The target was a nucleoside triphosphate pyrophosphatase from Alphaproteobacteria, and the starting design was a 79-residue minibinder. All structures were computed, and every judgement of binding came from a predicted interface rather than an experiment.

Target sequence: MTTHPAHSKKGNHPTLILASGSAARKAMLEQAGLDFSIHPASIDEALLSQQADTPEAKARLLAREKALHVSREFKDAPVIGSDQILCLGQEIFSKAKDTNDALAKLRRLSGRTHRLISAVAVARNGEVLWDYQDFADLSMRALDEDFLARYAERAGDALTSCVGGYQIEGAGAWLFDAVKGDFFTIMGMPLLALLGYLYEEHRIGP

Starting design: MSADETRKLYIRAYAALYLGLNSRRGSREEGIRDAARRLKKIYDELSPEQREALIEAVRFLLRIFFNLDSDRIVRLILQ

Predicted complex (target, then binder):
């Protein structure tokens, strides 16, 4: 019995590839017990996102393009691409440039409900095999300036490394009155759907 | 604790809560006990610092994602 078709050689390239540099996405796959390598996609996200009109379509497009791009570099390996977009209505928020920008964005979210849209795609040999997206709605507390100053001190690098300026699994826990949606979707991808697909279609699992 | 270690604890805690509380075979009370059992296994593996972080994660996750008071499950973990 030969090894799985997606394997080139044991020890050089695990069959599964994550096309993301996100520590959160890495941690989710690691805690699920998957063997994978990391090869972030090098694509022009701003340019590509112009091809889609809605936050949902932009997230789907970018997840697909990241997976496709990397899948052309690694023969027969399934590649996971992912993207997360924060929107307030139709306004899309990007990562903050610095602390002042992060605080300005948090003031915009203060007392309102925003949406995180997380898309995931699997591609192989330049072809998308599967994609999925989900969302969570997060109702942020009204934030006064004293609270924001204390939050900024505790949040540290999350202010600029995470869209929205928060990690829900850290200091971001203090920001919210209510959440509707899955924890993994907020962390950066709809993990349970992805794991189901990998098991059913690729026999990848515990 | 590093940010990576904290993140991993939250992932494990959420999975334990999700699997226990969303069991289709039991009552709500059986789900609570199953979630606590799963969390206890994690808790027993951890250092004192990590145990405190796990309990904080459980309290947060129960309030935010499950709309449940955490005191019952926390007592079961600590027993």
């Amino acid at each position: 019995m030969t090894t799985h078709p997606a394997h080139s050689k044991k020890g050089n390239h695990p069959t599964l590839i994550l096309a993301s540099g996100s520590a959160a996405r890495k941690a989710m796959l690691e805690q699920a017990g998957l063997d994978f390598s990391i090869h972030p996609a090098s694509i022009d996200e701003a340019l590509l996102s112009q091809q889609a009109d809605t936050p949902e379509a932009k997230a789907r497009l970018l997840a697909r393009e990241k997976a496709l791009h990397v899948s052309r570099e690694f023969k027969d390996a399934p590649v996971i691409g992912s993207d997360q977009i924060l929107c307030l209505g139709q306004e899309i928020f990007s990562k903050a440039k610095d602390t002042n920008d992060a605080l300005a964005k948090l003031r915009r979210l203060s007392g309102r409900t925003h949406r995180l849209i997380s898309a995931v795609a699997v591609a192989r040999n330049g072809e998308v095999l599967w994609d999925y997206q989900d969302f969570a709605d997060l109702s942020m507390r009204a934030l006064d300036e004293d609270f924001l100053a204390r939050y900024a001190e505790r949040a540290g690098d999350a202010l600029t490394s995470c869209v929205g300026g928060y990690q829900i699994e850290g200091a971001g826990a203090w920001l919210f009155d209510a959440v509707k949606g899955d924890f993994f979707t907020i962390m950066g991808m709809p993990l349970l759907a992805l794991l189901g697909y990998l098991y059913e279609e690729h026999r990848i699992g515990p | 604790m590093s940010a990576d270690e904290t993140r991993k604890l939250y992932i494990r805690a959420y999975a334990a809560l999700y699997l226990g509380l969303n069991s289709r075979r039991g009552s709500r009370e059986e789900g609570i006990r199953d979630a606590a059992r799963r969390l206890k296994k994690i808790y027993d593996e951890l250092s004192p610092e990590q145990r405190e972080a796990l309990i904080e994660a459980v309290r947060f996750l129960l309030r935010i994602f499950f709309n449940l008071d955490s005191d019952r499950i926390v007592r079961l973990i600590l027993q």

Residues belong to the binder unless identified as the target's. The design sat on the target through helices 1 and 3. On helix 1, Arg7 and Lys8 formed salt bridges with target Glu169 and Glu30, respectively. Ile11 lay against target Ala27, Met28, Gln31, Phe184 and Met187, with Tyr10, Tyr14 and Tyr18 extending the contact face. On helix 3, Phe60, Leu61, Ile64 and Phe65 covered a nonpolar patch of target Ile168, Ala173, Val179, Phe183 and Ile186.

## Mutant 1

Applied to the starting design, Lys8→Ile + Tyr10→His + Phe60→Asp was predicted to disfavor binding strongly. Ile8 lost the salt bridge to target Glu30 and the contact with Gln31. His10 kept tyrosine's packing and added a hydrogen bond to the backbone of target Glu169. Asp60 lost hold of target Ile168 and Ala173, a nonpolar surface probably ill suited to a carboxylate.

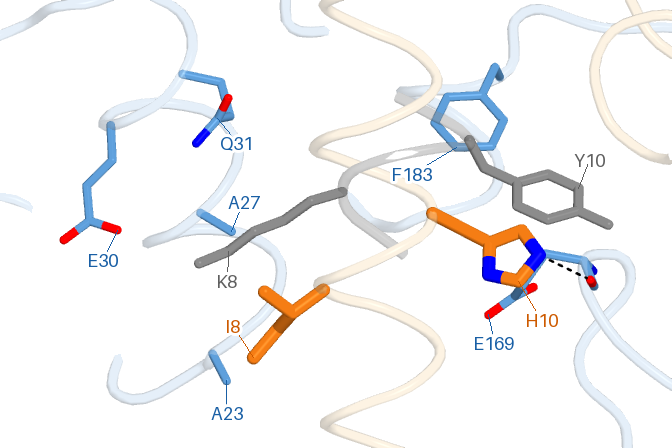
Tyr10→His and Lys8→Ile near target Glu30, Gln31, Glu169 and Phe183, with old side chains in gray, new ones in orange and target residues in blue. Only one of the repeated predictions is pictured each time, with dashes for its possible hydrogen bonds; the discussion ignores those that don't recur across predictions.

## Mutant 2

Arg12→Leu + Phe65→Leu fell far short of the starting design in the prediction. Position 12 only grazed target Gln31 with either side chain. Leu65 still met target Val179 and Phe183 but no longer reached Ile186, suggesting that the larger ring filled this patch better. The salt bridge from Lys8 to target Glu30 also disappeared.

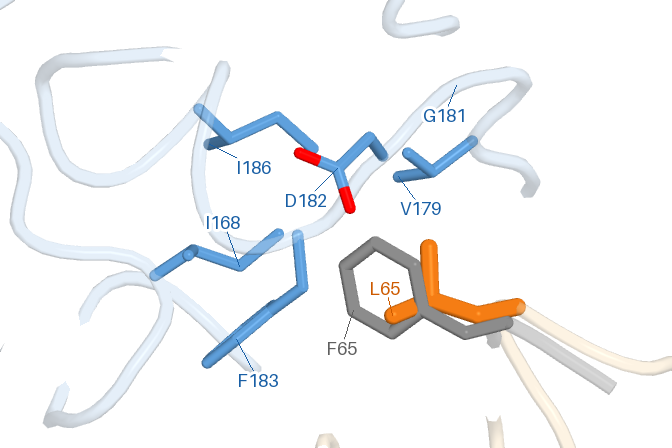
Phe65→Leu beside target Val179, Phe183 and Ile186.

## Mutant 3

With Tyr18→Asp + Phe60→Val, predicted affinity worsened relative to the starting design. Asp18 gave up the packing on target Leu192, while Val60 kept target Ala173 and exchanged Ile168 for Trp174. Tyr14 lost its hydrogen bond to target Asp182. Reduced nonpolar coverage may have outweighed the gains, which included a salt bridge from Glu56 to target Arg154.

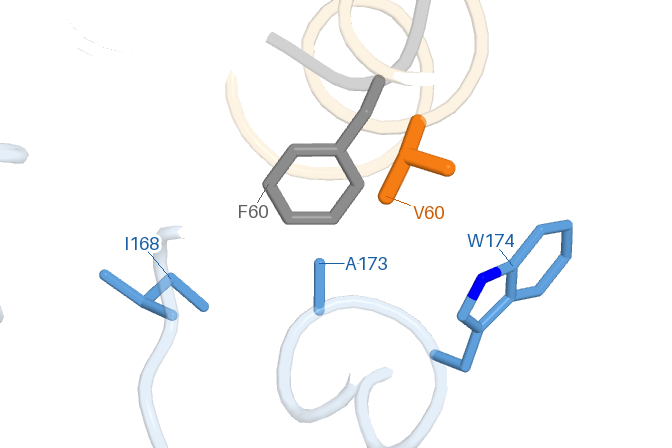
Phe60→Val near target Ile168, Ala173 and Trp174.

## Mutant 4

Lys8→Leu + Tyr18→Ile + Phe60→Leu left predicted affinity about unchanged, and the starting design was retained. Leu8 traded the salt bridge with target Glu30 for packing on Ala27. Ile18 only brushed target Leu192, as Leu60 did target Ile168 and Ala173. Neither that salt bridge nor these two aromatic rings therefore appeared essential.

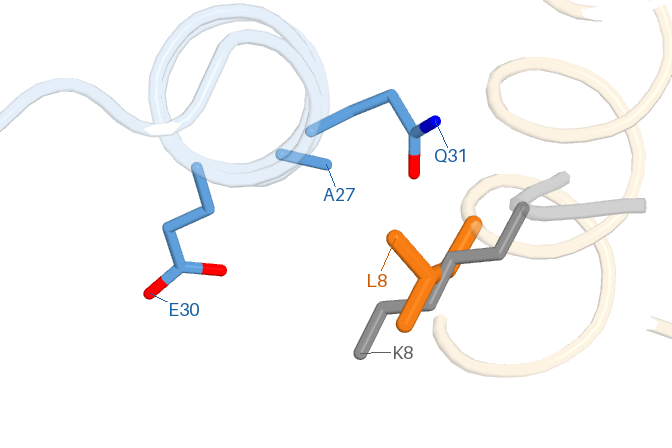
Lys8→Leu near target Ala27, Glu30 and Gln31.

## Mutant 5

The prediction placed Ile11→Val + Ala15→Phe + Phe60→Ile above the starting design. Ala15 had made no steady contact, whereas Phe15 reached target Gln31, Ala32, Phe184 and Leu191. Val11 kept target Ala27, Met28 and Gln31, and exchanged Phe184 and Met187 for Phe183. Ile60 retained only target Ala173. The ring's new coverage of a largely nonpolar pocket was a plausible source of the gain, although it was not tested alone. This mutant became the best design so far.

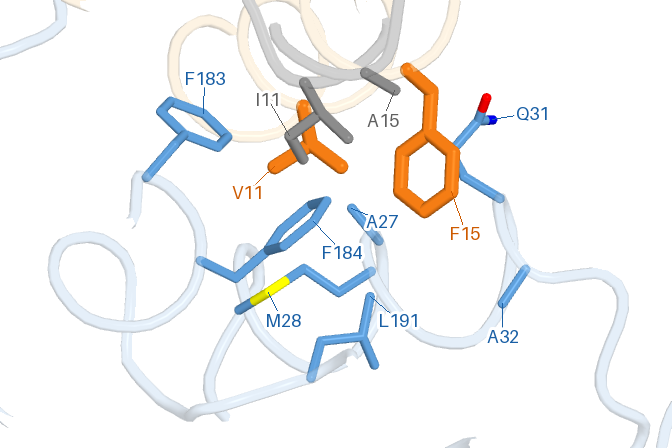
Ile11→Val and Ala15→Phe among target Met28, Gln31, Ala32, Phe183, Phe184 and Leu191.

## Mutant 6

Val11→Trp + Tyr14→Ile seemed, in the model, to hurt binding severely compared with mutant 5. No reliable bound arrangement emerged, so the new contacts could not be read. Tryptophan may have been too bulky for valine's place against target Ala27, Met28 and Phe183. Isoleucine also removed the ring that had rested on target Phe183 and Phe184.

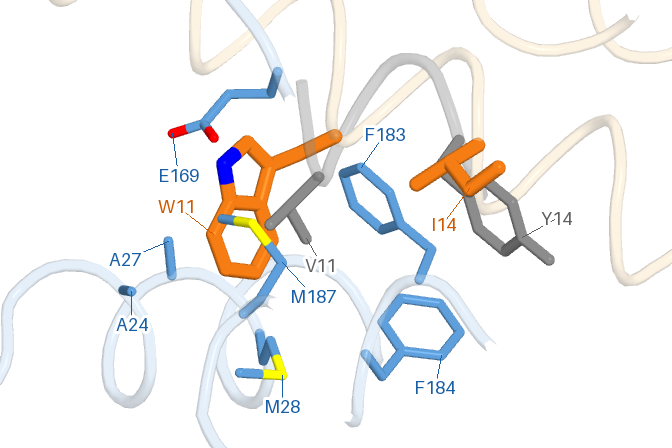
Val11→Trp and Tyr14→Ile near target Ala27, Met28, Phe183 and Phe184.

## Mutant 7

Applied to mutant 5, Arg7→His + Val11→Ile was predicted to be roughly neutral. His7 replaced the salt bridge to target Glu169 with hydrogen bonds to Gln167 and Glu169. Ile11 added target Ala24 and Met187 to valine's contacts. Position 11 evidently had room for one more carbon, but mutant 5 remained the best design so far.

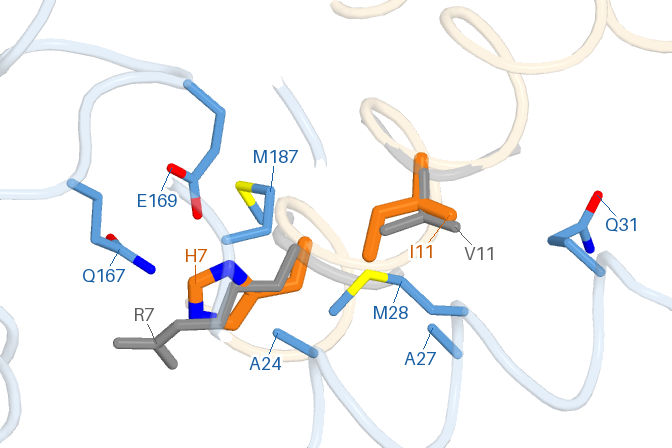
Val11→Ile and Arg7→His near target Ala24, Gln167, Glu169 and Met187.

## Mutant 8

Arg7→Glu + Tyr10→Leu outperformed mutant 5 in the prediction. Glu7 gave up the salt bridge to target Glu169 but still packed on Ala24 and Met187. Leu10 lost tyrosine's hydrogen bond to the backbone of target Glu169, kept the packing there, and added Phe183 and Met187. Ile60 also reached target Glu169. Added packing may have outweighed the lost polar bonds. Both mutations were carried forward.

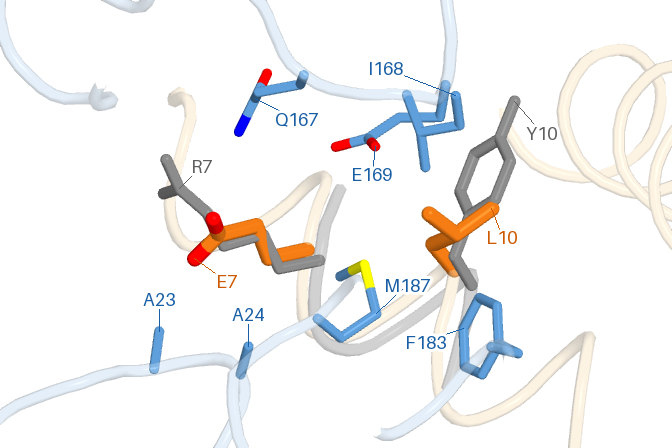
Arg7→Glu and Tyr10→Leu near target Ala24, Glu169, Phe183 and Met187.

## Mutant 9

With Leu10→Pro + Phe15→Leu, predicted affinity dropped far below that of mutant 8. Pro10 touched only target Glu169, and Leu15 kept target Gln31 and Phe184 but lost Ala32 and Leu191. Asp4, Thr6 and Glu7 also lost contacts. Proline, which lacks a backbone amide hydrogen, may have distorted helix 1, while leucine probably underfilled the pocket.

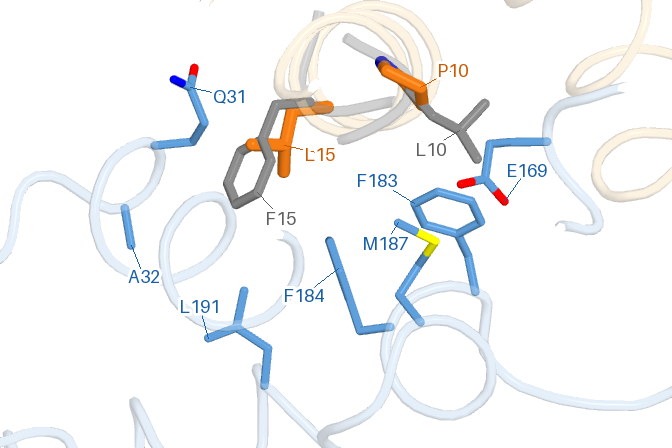
Phe15→Leu and Leu10→Pro near target Ala32, Glu169, Phe184 and Leu191.

## Mutant 10

Phe15→Tyr + Leu61→Ile lowered predicted affinity relative to mutant 8. Tyr15 preserved the ring's contacts and added a hydrogen bond to the backbone of target Met28. However, Ile61 lost leucine's contact with target Phe183, and Val11 lost that residue too. The cost could have come from uncovering target Phe183 or from burying a hydroxyl.

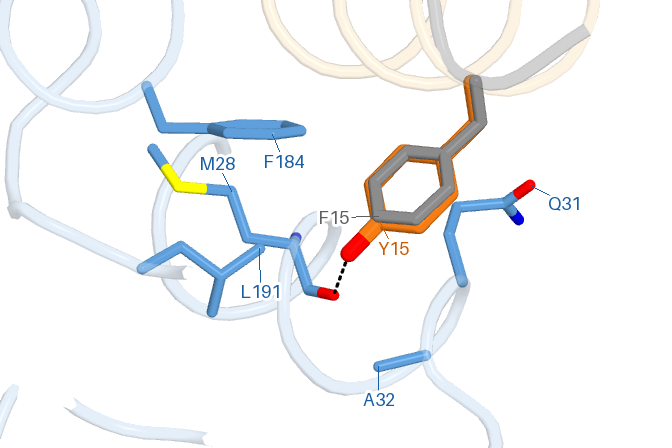
Phe15→Tyr among target Met28, Gln31, Ala32, Phe184 and Leu191.

## Mutant 11

The prediction put Lys8→Arg + Val11→Tyr far below mutant 8, with no dependable binding pose. Lys8 had rested on target Ala27, and Val11 on target Ala27, Met28 and Phe183. Arginine preserved the charge, making tyrosine the likelier cause. As with tryptophan in mutant 6, a ring at position 11 may simply not have fitted.

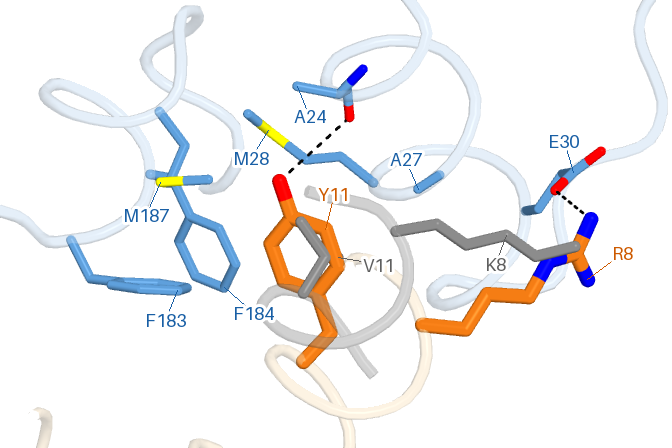
Val11→Tyr and Lys8→Arg near target Ala27, Met28, Glu30 and Phe183.

## Mutant 12

Leu10→Ala + Leu61→Lys + Arg63→Met appeared computationally to weaken binding greatly compared with mutant 8. Ala10 kept target Glu169 but lost Phe183 and Met187. Lys61 still lay on target Phe183, bringing a charge to a nonpolar surface, and Met63 lost arginine's hydrogen bond to the backbone of target Ala173. The three effects could not be separated.

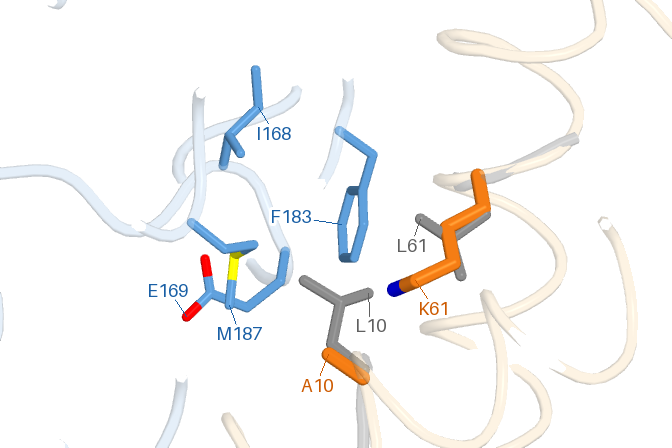
Leu10→Ala and Leu61→Lys near target Glu169, Phe183 and Met187.

## Mutant 13

Applied to mutant 8, Tyr14→Val + Phe15→Met was predicted to disfavor binding heavily, and the model could not place the binder with confidence. Tyr14 had covered target Phe183 and Phe184, and Phe15 the adjoining pocket. A short branched side chain and a flexible one probably could not replace two broad, flat rings.

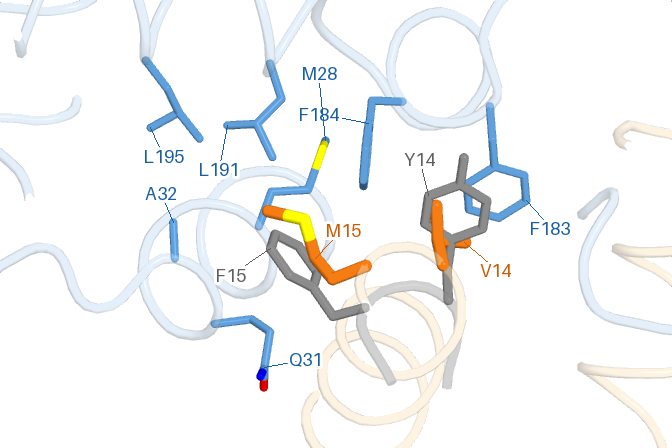
Phe15→Met and Tyr14→Val near target Phe183, Phe184 and Leu191.

## Mutant 14

Thr6→Arg + Leu10→Ala surpassed mutant 8 in the prediction. Arg6 kept threonine's contact with target Glu169 and extended to Gln167, while Ala10 again touched only target Glu169. The backbone of Ala3 gained a hydrogen bond to target Asp157, and Glu56 formed a salt bridge with target Arg154. Arginine's charge may have suited this acidic area, though Arg6 formed no salt bridge. Alanine at position 10 was thus tolerated here, suggesting that mutant 12 had suffered from its other mutations. Mutant 14 became the best design so far.

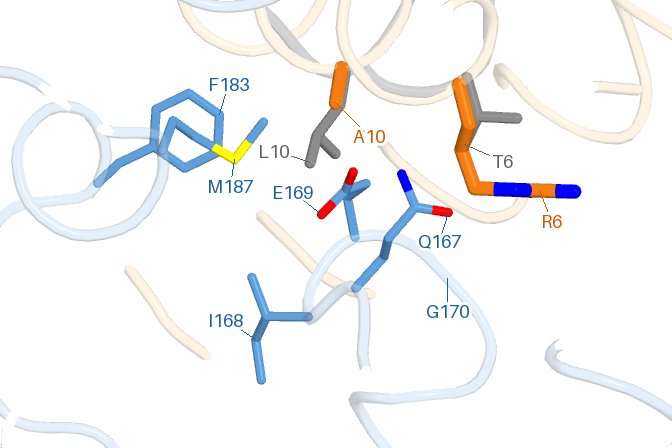
Leu10→Ala and Thr6→Arg near target Gln167, Glu169, Phe183 and Met187.

## Mutant 15

With Ser2→Asp + Ala3→Trp, predicted affinity declined from that of mutant 14. Asp2 lost serine's faint contact with target Asp157, possibly through charge repulsion. Trp3 packed on target Ser161 and Cys162 and hydrogen-bonded to Ser161, but its backbone no longer bonded to target Asp157. Asp4 also left target Ala23. The bulky ring may have displaced the start of helix 1.

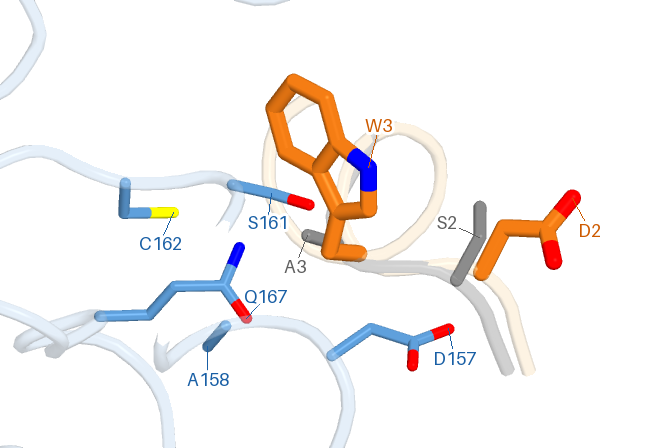
Ala3→Trp and Ser2→Asp near target Asp157, Ser161, Cys162 and Gln167.

## Mutant 16

Phe15→His + Phe65→Met sharply lowered predicted affinity relative to mutant 14, and no trustworthy complex was obtained. Phe15 had packed on target Gln31, Ala32, Phe184 and Leu191, and Phe65 on target Val179, Phe183 and Ile186. A smaller polar ring and a flexible chain probably suited these surfaces less well, weakening both helices' hold at once.

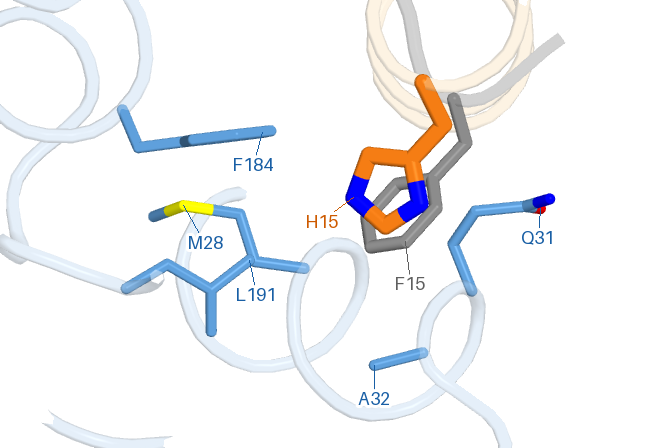
Phe15→His near target Gln31, Ala32, Phe184 and Leu191.

## Mutant 17

The prediction ranked Arg6→Lys + Ala10→Arg far below mutant 14. Lys6 lost arginine's packing on target Gln167 and Glu169. Arg10 gained a hydrogen bond to target Gln167 and a salt bridge with Glu169, but Ala3 lost its backbone hydrogen bonds to target Asp157 and Gln167. The new bonds may have come at the expense of seating the start of helix 1.

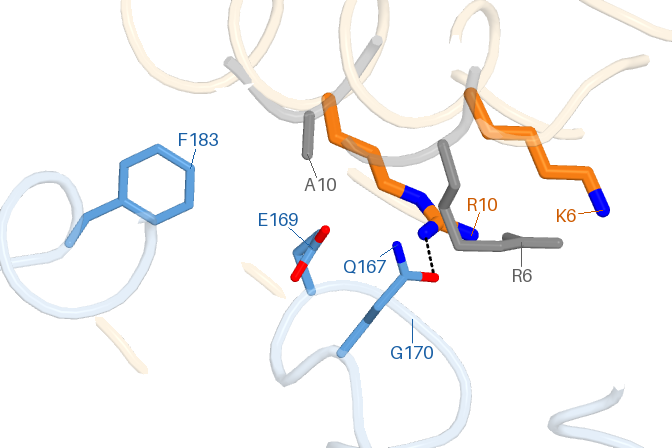
Ala10→Arg and Arg6→Lys near target Gln167, Glu169 and Phe183.

## Final design and target preferences

Mutant 14 was the best design overall, with a confidently modelled interface and predicted binding far better than at the start. It differed from the starting design by Thr6→Arg + Arg7→Glu + Tyr10→Ala + Ile11→Val + Ala15→Phe + Phe60→Ile.

Final sequence: MSADEREKLAVRAYFALYLGLNSRRGSREEGIRDAARRLKKIYDELSPEQREALIEAVRILLRIFFNLDSDRIVRLILQ

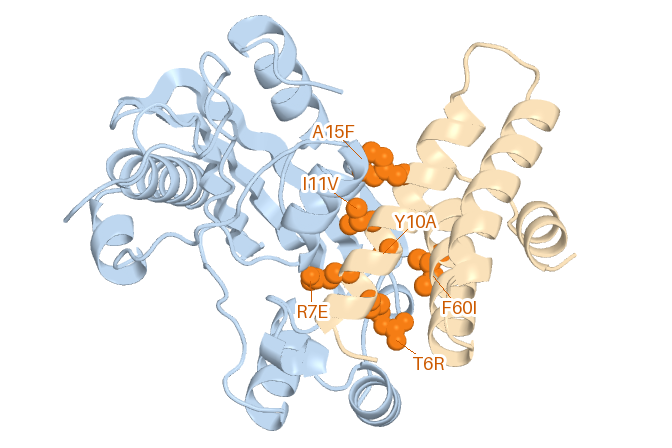
The final complex, with the target in pale blue, the binder in pale orange and side chains that differ from the start as orange spheres.

Because mutations always came in groups, preferences at single positions remain inferences. The predictions favored a nonpolar core around target Phe183 and Phe184. On helix 1, this meant valine or isoleucine at position 11, tyrosine at 14, and phenylalanine at 15 reaching target Ala32 and Leu191. On helix 3, it meant an uncharged side chain such as isoleucine at 60, leucine at 61, and phenylalanine at 65 reaching target Ile186, with Ile64 left on target Val179.

At the polar edge, the predictions favored arginine at 6 against target Gln167 and Glu169, alanine or leucine at 10, and alanine at 3 with its backbone bonded to the target. The original salt bridges from positions 7 and 8 were dispensable, and a new one did not guarantee improvement. The predictions argued against rings at 11, loss of the rings at 14, 15 or 65, proline within helix 1, and charges at 18, 60 or 61, where the target's surface is nonpolar.